# Designing a minibinder against a bacterial DUF1499 protein

A leucine on one of the target's loops is the landmark of this binding site, with side chains from two binder helices gathered around it. The target is a bacterial DUF1499 domain-containing protein, and the binder is a helical miniprotein of 69 residues. Every structure and every effect on binding described here comes from computation, not experiment.

Target sequence: MVAKFFAGKRPDSLGVKGNQLGGCPDSPNCVCSHLSAMDKVHSIDPISYNSSAAEAIAKIKTIVQAMPKTQIIAETDNYLYAEFTSQLMGFVDDVEFLVYDNPKVIHVRSASRLGRSDLGVNRKRIEEIRSQFNR

Starting binder: SEEVLRRIMKLPPRRPPLAMLRRLKRYAAAIIEARRTGAPGERIDDLYTEAAALELDIMRRVDEAERNQ

That leucine is target L88. From the binder's second helix, L24 lies against target L88 and M89, while A28, I31 and I32 meet target F6. The third helix runs along the target's 86–91 segment and its 114–121 stretch, both mostly loop.

Each mutant is built on, and compared with, the working design, meaning the best so far. Residues belong to the binder unless marked as the target's.

1. R7Y puts a tyrosine in the first helix, replacing an arginine with no lasting target contact. Predicted affinity is about the same, and the starting binder remains the working design. Y7 finds no steady partner either, which probably explains why trading a charge for a ring matters so little.

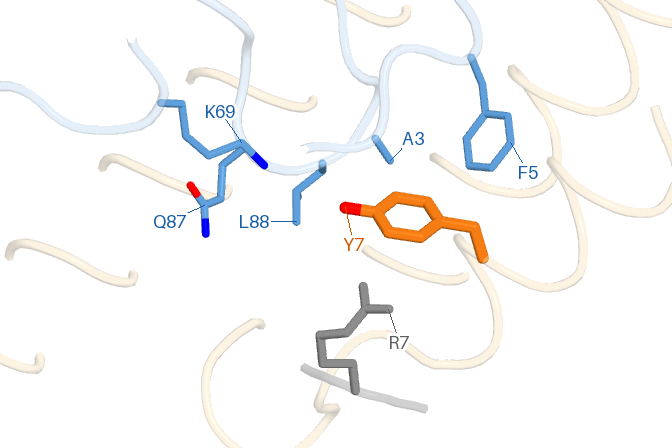
R7Y, with the old binder overlaid on the new pose, the old side chain in gray, the new one in orange, and target A3, F5, K69, Q87 and L88 in blue. The close-ups each come from a single predicted structure, whose polar contacts are dashed; a bond that most other predictions lack is treated as absent in the text.

2. I8Q makes another first-helix position polar, again where the old residue has no regular contact with the target. The swap is expected neither to help nor to hurt, and is left behind. Q8 also stays out of the interface.

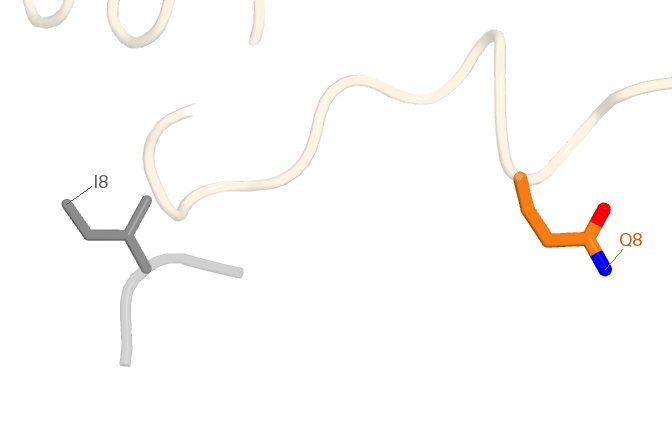
I8Q, with the old binder overlaid on the new pose.

3. I8V, A52G and E55D each shorten a side chain. I8 is outside the interface, and A52, in the third helix, rests on target F91. Nearby E55 hydrogen-bonds to target S86 and the backbone of target Q87, L88 and M89, while leaning against the last two. The mutant is predicted to bind far more weakly and is dropped. G52 only grazes target F91, and D55 loses the bond to target Q87. Either loss could contribute, as could glycine's tendency to loosen a helix.

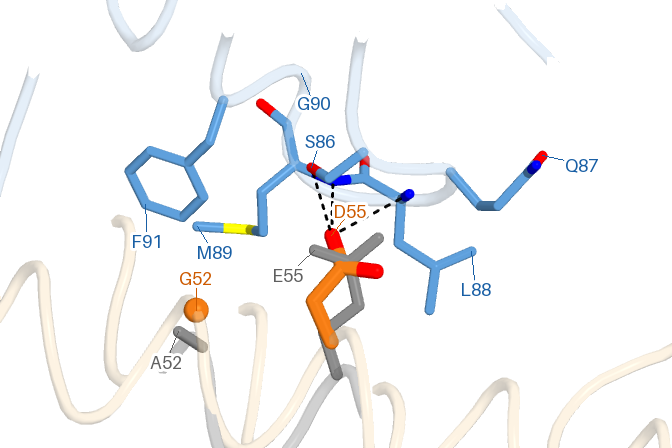
E55D and A52G beside target S86, Q87, L88, M89, G90 and F91.

4. I32L and R35K, in the second helix, come with E55V. I32 touches target F6, R35 has no steady partner, and E55 bonds to the target's L88 loop. Predicted affinity falls sharply, so none is kept. The mutant cannot be placed reliably on the target. Valine's lack of a hydrogen-bonding side chain is a plausible cause, though this mutant cannot separate the three swaps.

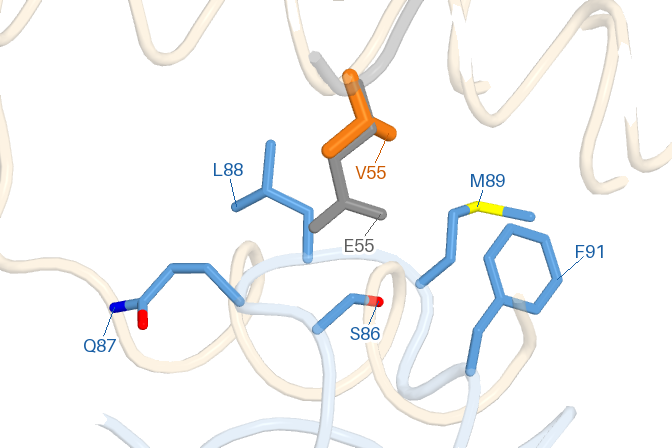
E55V overlaid on the earlier pose, with target S86, Q87, L88, M89 and F91.

5. R7Y returns alongside D45Y and E55F. R7 is free of the target, D45 in the third helix lies against target G115 and R116, and E55 holds the target's L88 loop. Together the swaps are expected to hurt badly and are discarded. No trustworthy pose emerges. Since R7Y alone is neutral, suspicion falls on the bulky rings replacing the two acids.

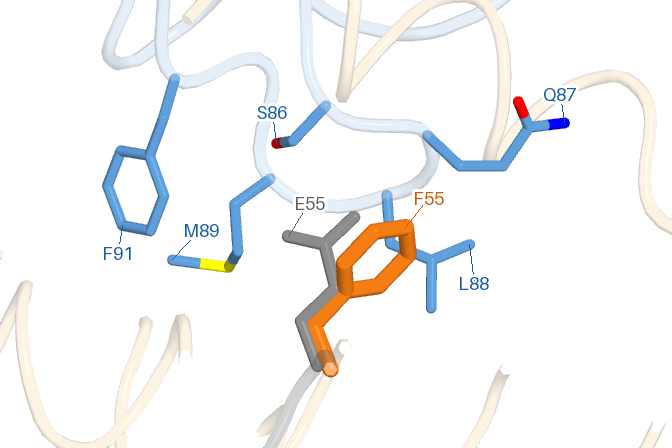
E55F overlaid on the earlier pose, with target S86, Q87, L88, M89 and F91.

6. T49D places an acid in the third helix, where threonine only brushes target R116, S117 and L119. This mutant is predicted to bind more tightly and becomes the working design. D49 hydrogen-bonds to the backbone of target R116 and S117 and nestles against the serine. Elsewhere, R35 gains a bond to the backbone of target F5. Loops often leave backbone NH groups exposed, and a carboxylate probably engages them better than threonine's hydroxyl does.

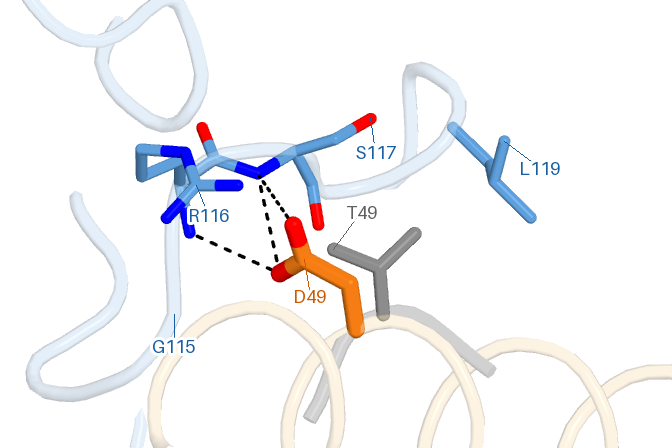
T49D beside target G115, R116, S117 and L119.

7. L24F, R35K and A53P arrive together. L24 sits on target L88 and M89, R35 bonds to the backbone of target F5, and A53 skims target L119. Predicted affinity falls steeply, and the working design stands. F24 and K35 keep their partners, and P53 presses on target L119. D49 gains a salt bridge to target R116, while L56 loses target V121. These mixed changes hardly explain so large a drop. Proline may strain the third helix, but it is not tested alone.

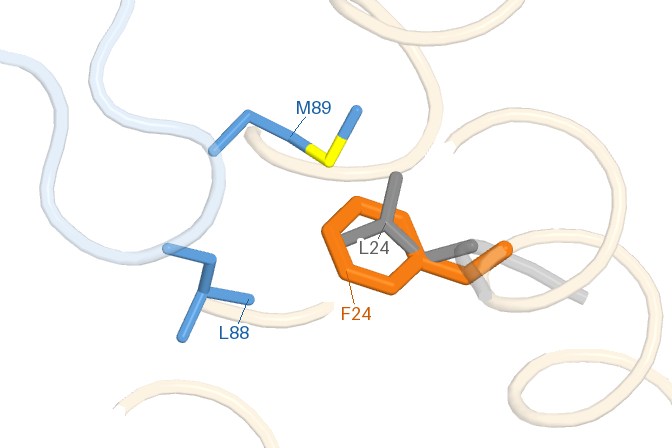
L24F beside target L88 and M89.

8. E55Y changes only the glutamate that bonds to target S86 and the neighboring loop backbone. The mutant is predicted to bind much more weakly and is set aside. It has no dependable bound arrangement. Tyrosine can hydrogen-bond, but a hydroxyl on a large ring is probably a poor substitute for a compact, charged group that accepts several bonds at once.

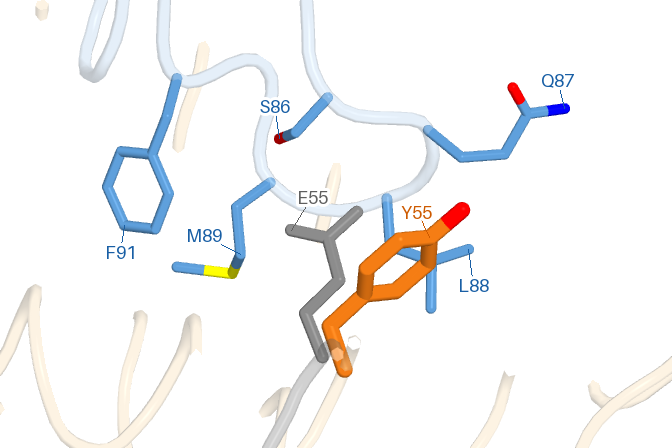
E55Y overlaid on the earlier pose, with target S86, Q87, L88, M89 and F91.

9. A28I, D45S and L56Y alter separate patches. A28 touches target F6 and M89, D45 meets target G115 and R116, and L56 covers target L119 and V121. The combination is expected to hurt greatly and goes no further. I28 and Y56 retain those partners, and Y56 adds a hydrogen bond to target K124, but S45 scarcely reaches its loop. I32 also loses target F6, and R35 its bond to target F5. Added bulk may shift the helices, though no single swap can be blamed.

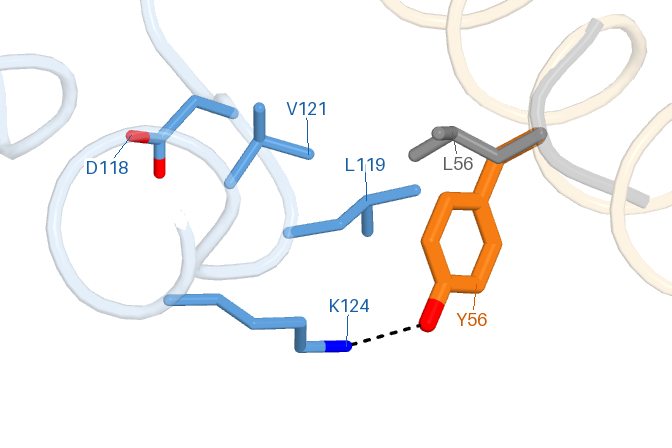
L56Y beside target D118, L119, V121 and K124.

10. E42A removes a third-helix charge that has no stable contact with the target. Predicted affinity holds roughly level, so the working design keeps E42. The alanine makes no steady contact either, suggesting that this position contributes little.

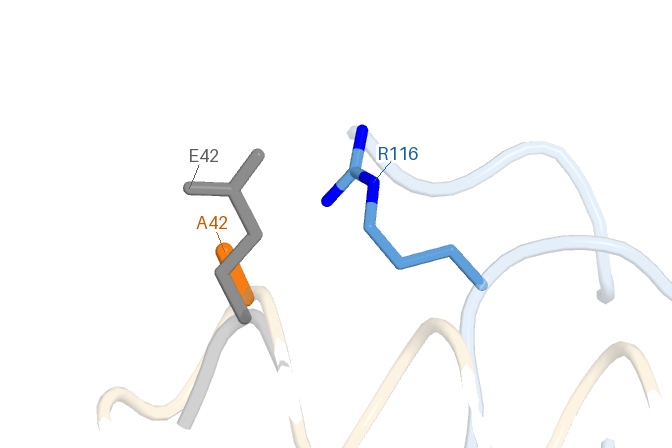
E42A near target R116.

11. E55V, now alone, replaces the glutamate bonded to the target's L88 loop with a short, branched hydrophobic residue. Predicted affinity falls a long way, and E55 stays. No reliable pose is found. This swap is therefore enough for a loss like that of mutant 4, probably because valine leaves the loop's hydrogen-bond donors without a partner.

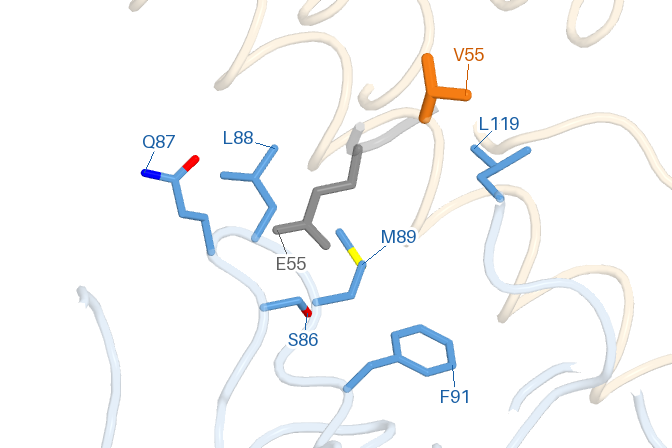
E55V with target S86, Q87, L88, M89, F91 and L119.

12. P16F replaces a second-helix proline that has no persistent target contact. The swap is expected to help, and it joins T49D in the working design. F16 reaches target L88, so the gain plausibly comes from covering more of that hydrophobic side chain. Removing a proline may also suit the helix.

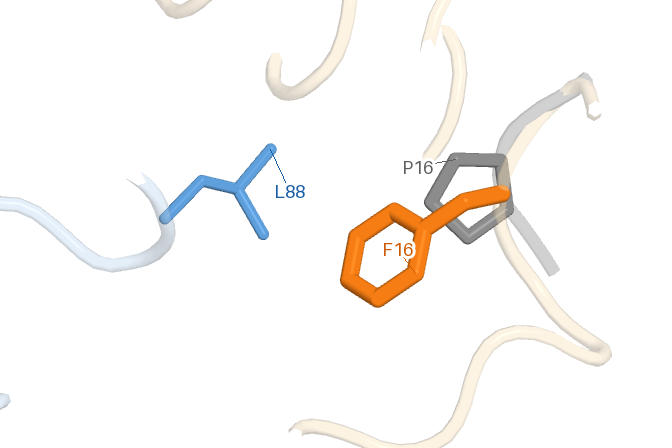
P16F beside target L88.

13. D49T restores threonine where aspartate bonds to the backbone of target R116 and S117. The mutant is predicted to bind more weakly, so D49 remains. T49 loses those bonds and makes only glancing contact, supporting the idea that this loop prefers a carboxylate.

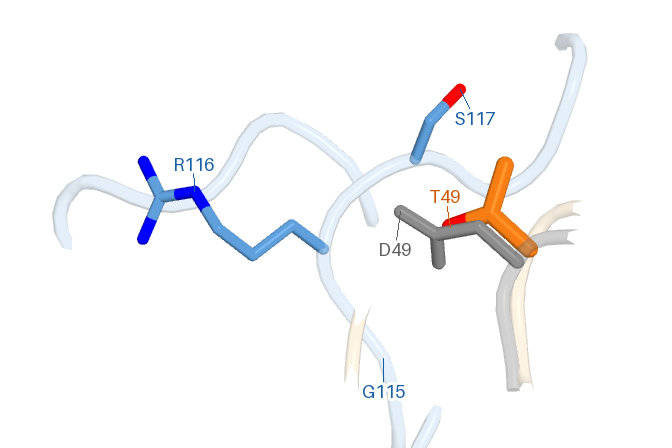
D49T beside target G115, R116 and S117.

14. A28K puts a long, charged side chain where alanine touches target F6 and M89. Predicted binding is essentially unchanged, and the swap is not adopted. K28 keeps target F6 but loses target M89, which A51 picks up. Meanwhile, F16 leaves target L88 and V4 meets target Q87 and L88. The gains and losses may simply cancel.

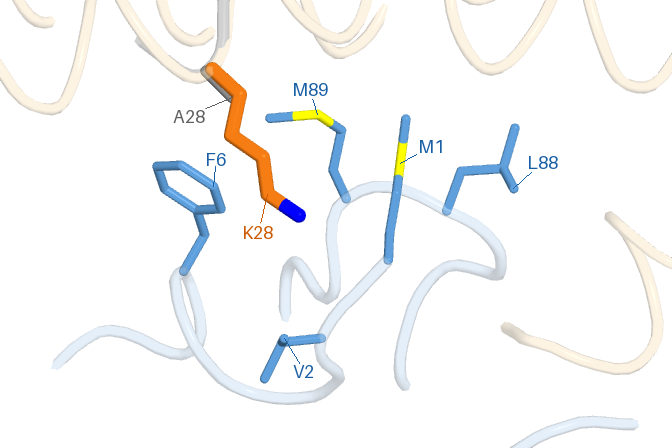
A28K among target M1, V2, F6, L88 and M89.

15. F16L trades the ring resting on target L88 for a smaller hydrophobic group. Predicted affinity falls, and F16 is retained. L16 has no steady target contact, although R7 now touches target L88. Leucine suits helices well, so the benefit of P16F probably involves the ring's reach as more than a way of removing proline.

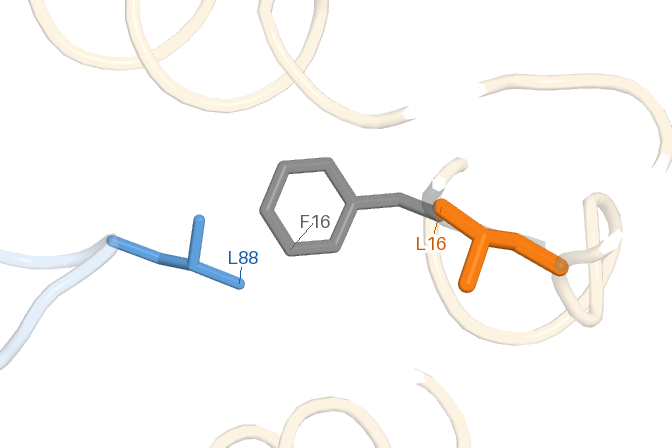
F16L near target L88.

16. P17L, E42A and D63E change peripheral positions. P17 in the second helix and D63 in the third have no regular partners, while E42 now grazes target R116. Predicted affinity rises, and all three swaps enter the working design. None of the new residues holds onto the target, so their contacts do not explain the gain. Around target L88, V4 and L21 move in as F16 moves off. Losing a proline may let the helices settle differently, but P17L is not isolated, and only E42A has been tried alone, with little effect.

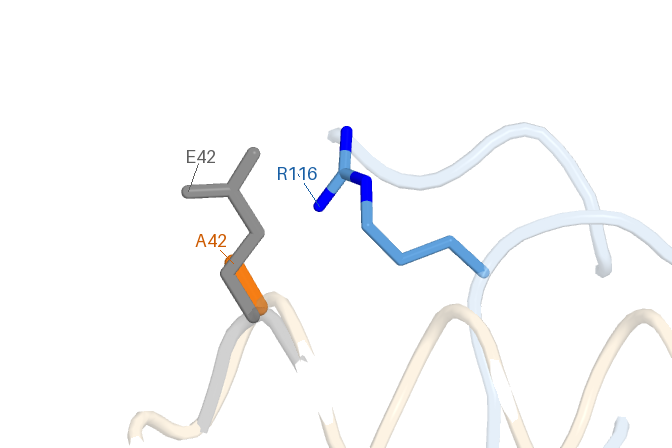
E42A shown with target R116.

17. E55D keeps the charge but shortens the residue bonded to target S86 and the backbone of target Q87, L88 and M89. The swap is expected to hurt and is not kept. D55 preserves most of these bonds but misses target Q87, while I32 loses target F6 and L56 loses target L119. The penalty is milder than with valine or tyrosine, suggesting that the carboxylate matters most and glutamate's length positions it better.

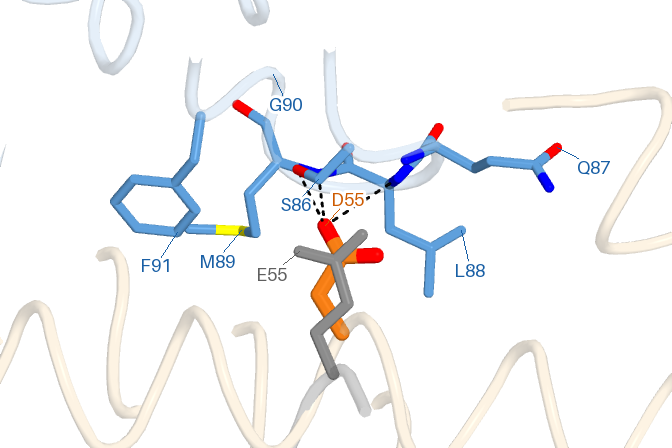
E55D beside target S86, Q87, L88, M89, G90 and F91.

18. L24M puts an unbranched side chain in place of the leucine that now contacts target M1, L88 and M89. The mutant is predicted to bind more weakly, leaving the working design as it is. M24 has the same partners, and target M89 trades its packing against E55 for contact with A51. The contacts offer no clear explanation, though leucine's less flexible, branched shape may fit more snugly.

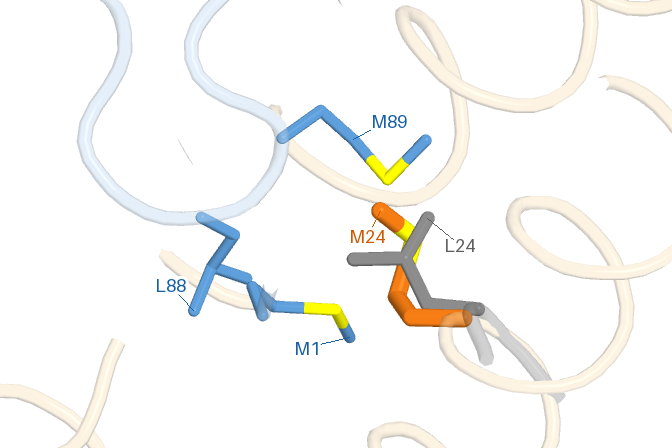
L24M beside target M1, L88 and M89.

The best design overall is mutant 16, which carries P16F, P17L, E42A, T49D and D63E. It is predicted to bind far more tightly than the starting binder, and its interface is modelled with confidence.

Final binder: SEEVLRRIMKLPPRRFLLAMLRRLKRYAAAIIEARRTGAPGARIDDLYDEAAALELDIMRRVEEAERNQ

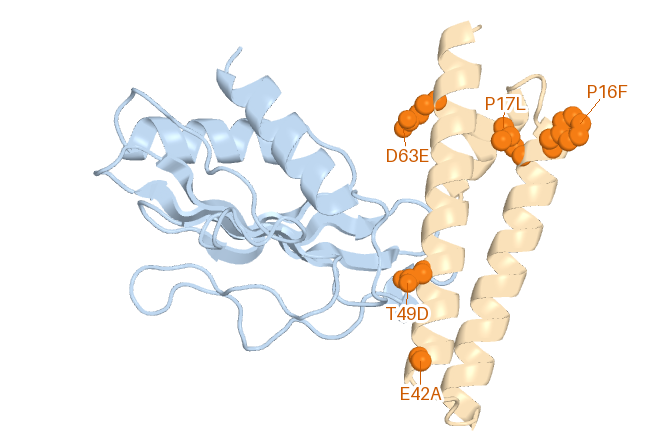
The final complex, with the target in pale blue, the binder in pale orange and side chains that differ from the start as orange spheres.

Against this target, the predictions favor acids that reach loop backbone. Position 55 does best with glutamate, facing target S86 and the backbone of target residues 87–89. Position 49 does better with aspartate than threonine, facing the backbone of target R116 and S117.

Around these acids, the favored design is largely hydrophobic. V4, L21, L24, I58 and M59 surround target L88, with leucine preferred to methionine at 24. A28, I31 and I32 cover target F6; Y48, A51 and A52 meet target F91; and L56 rests on target L119 and V121, though most of these are not tested individually. Phenylalanine is favored over proline or leucine at 16, even if its direct contact is absent from the final model.

The predictions argue most strongly against giving up the carboxylate at 55, and more moderately against shortening that side chain. Glycine or proline within the third helix and bulky rings at 24, 45 or 56 also deserve caution, although that evidence comes only from combined swaps.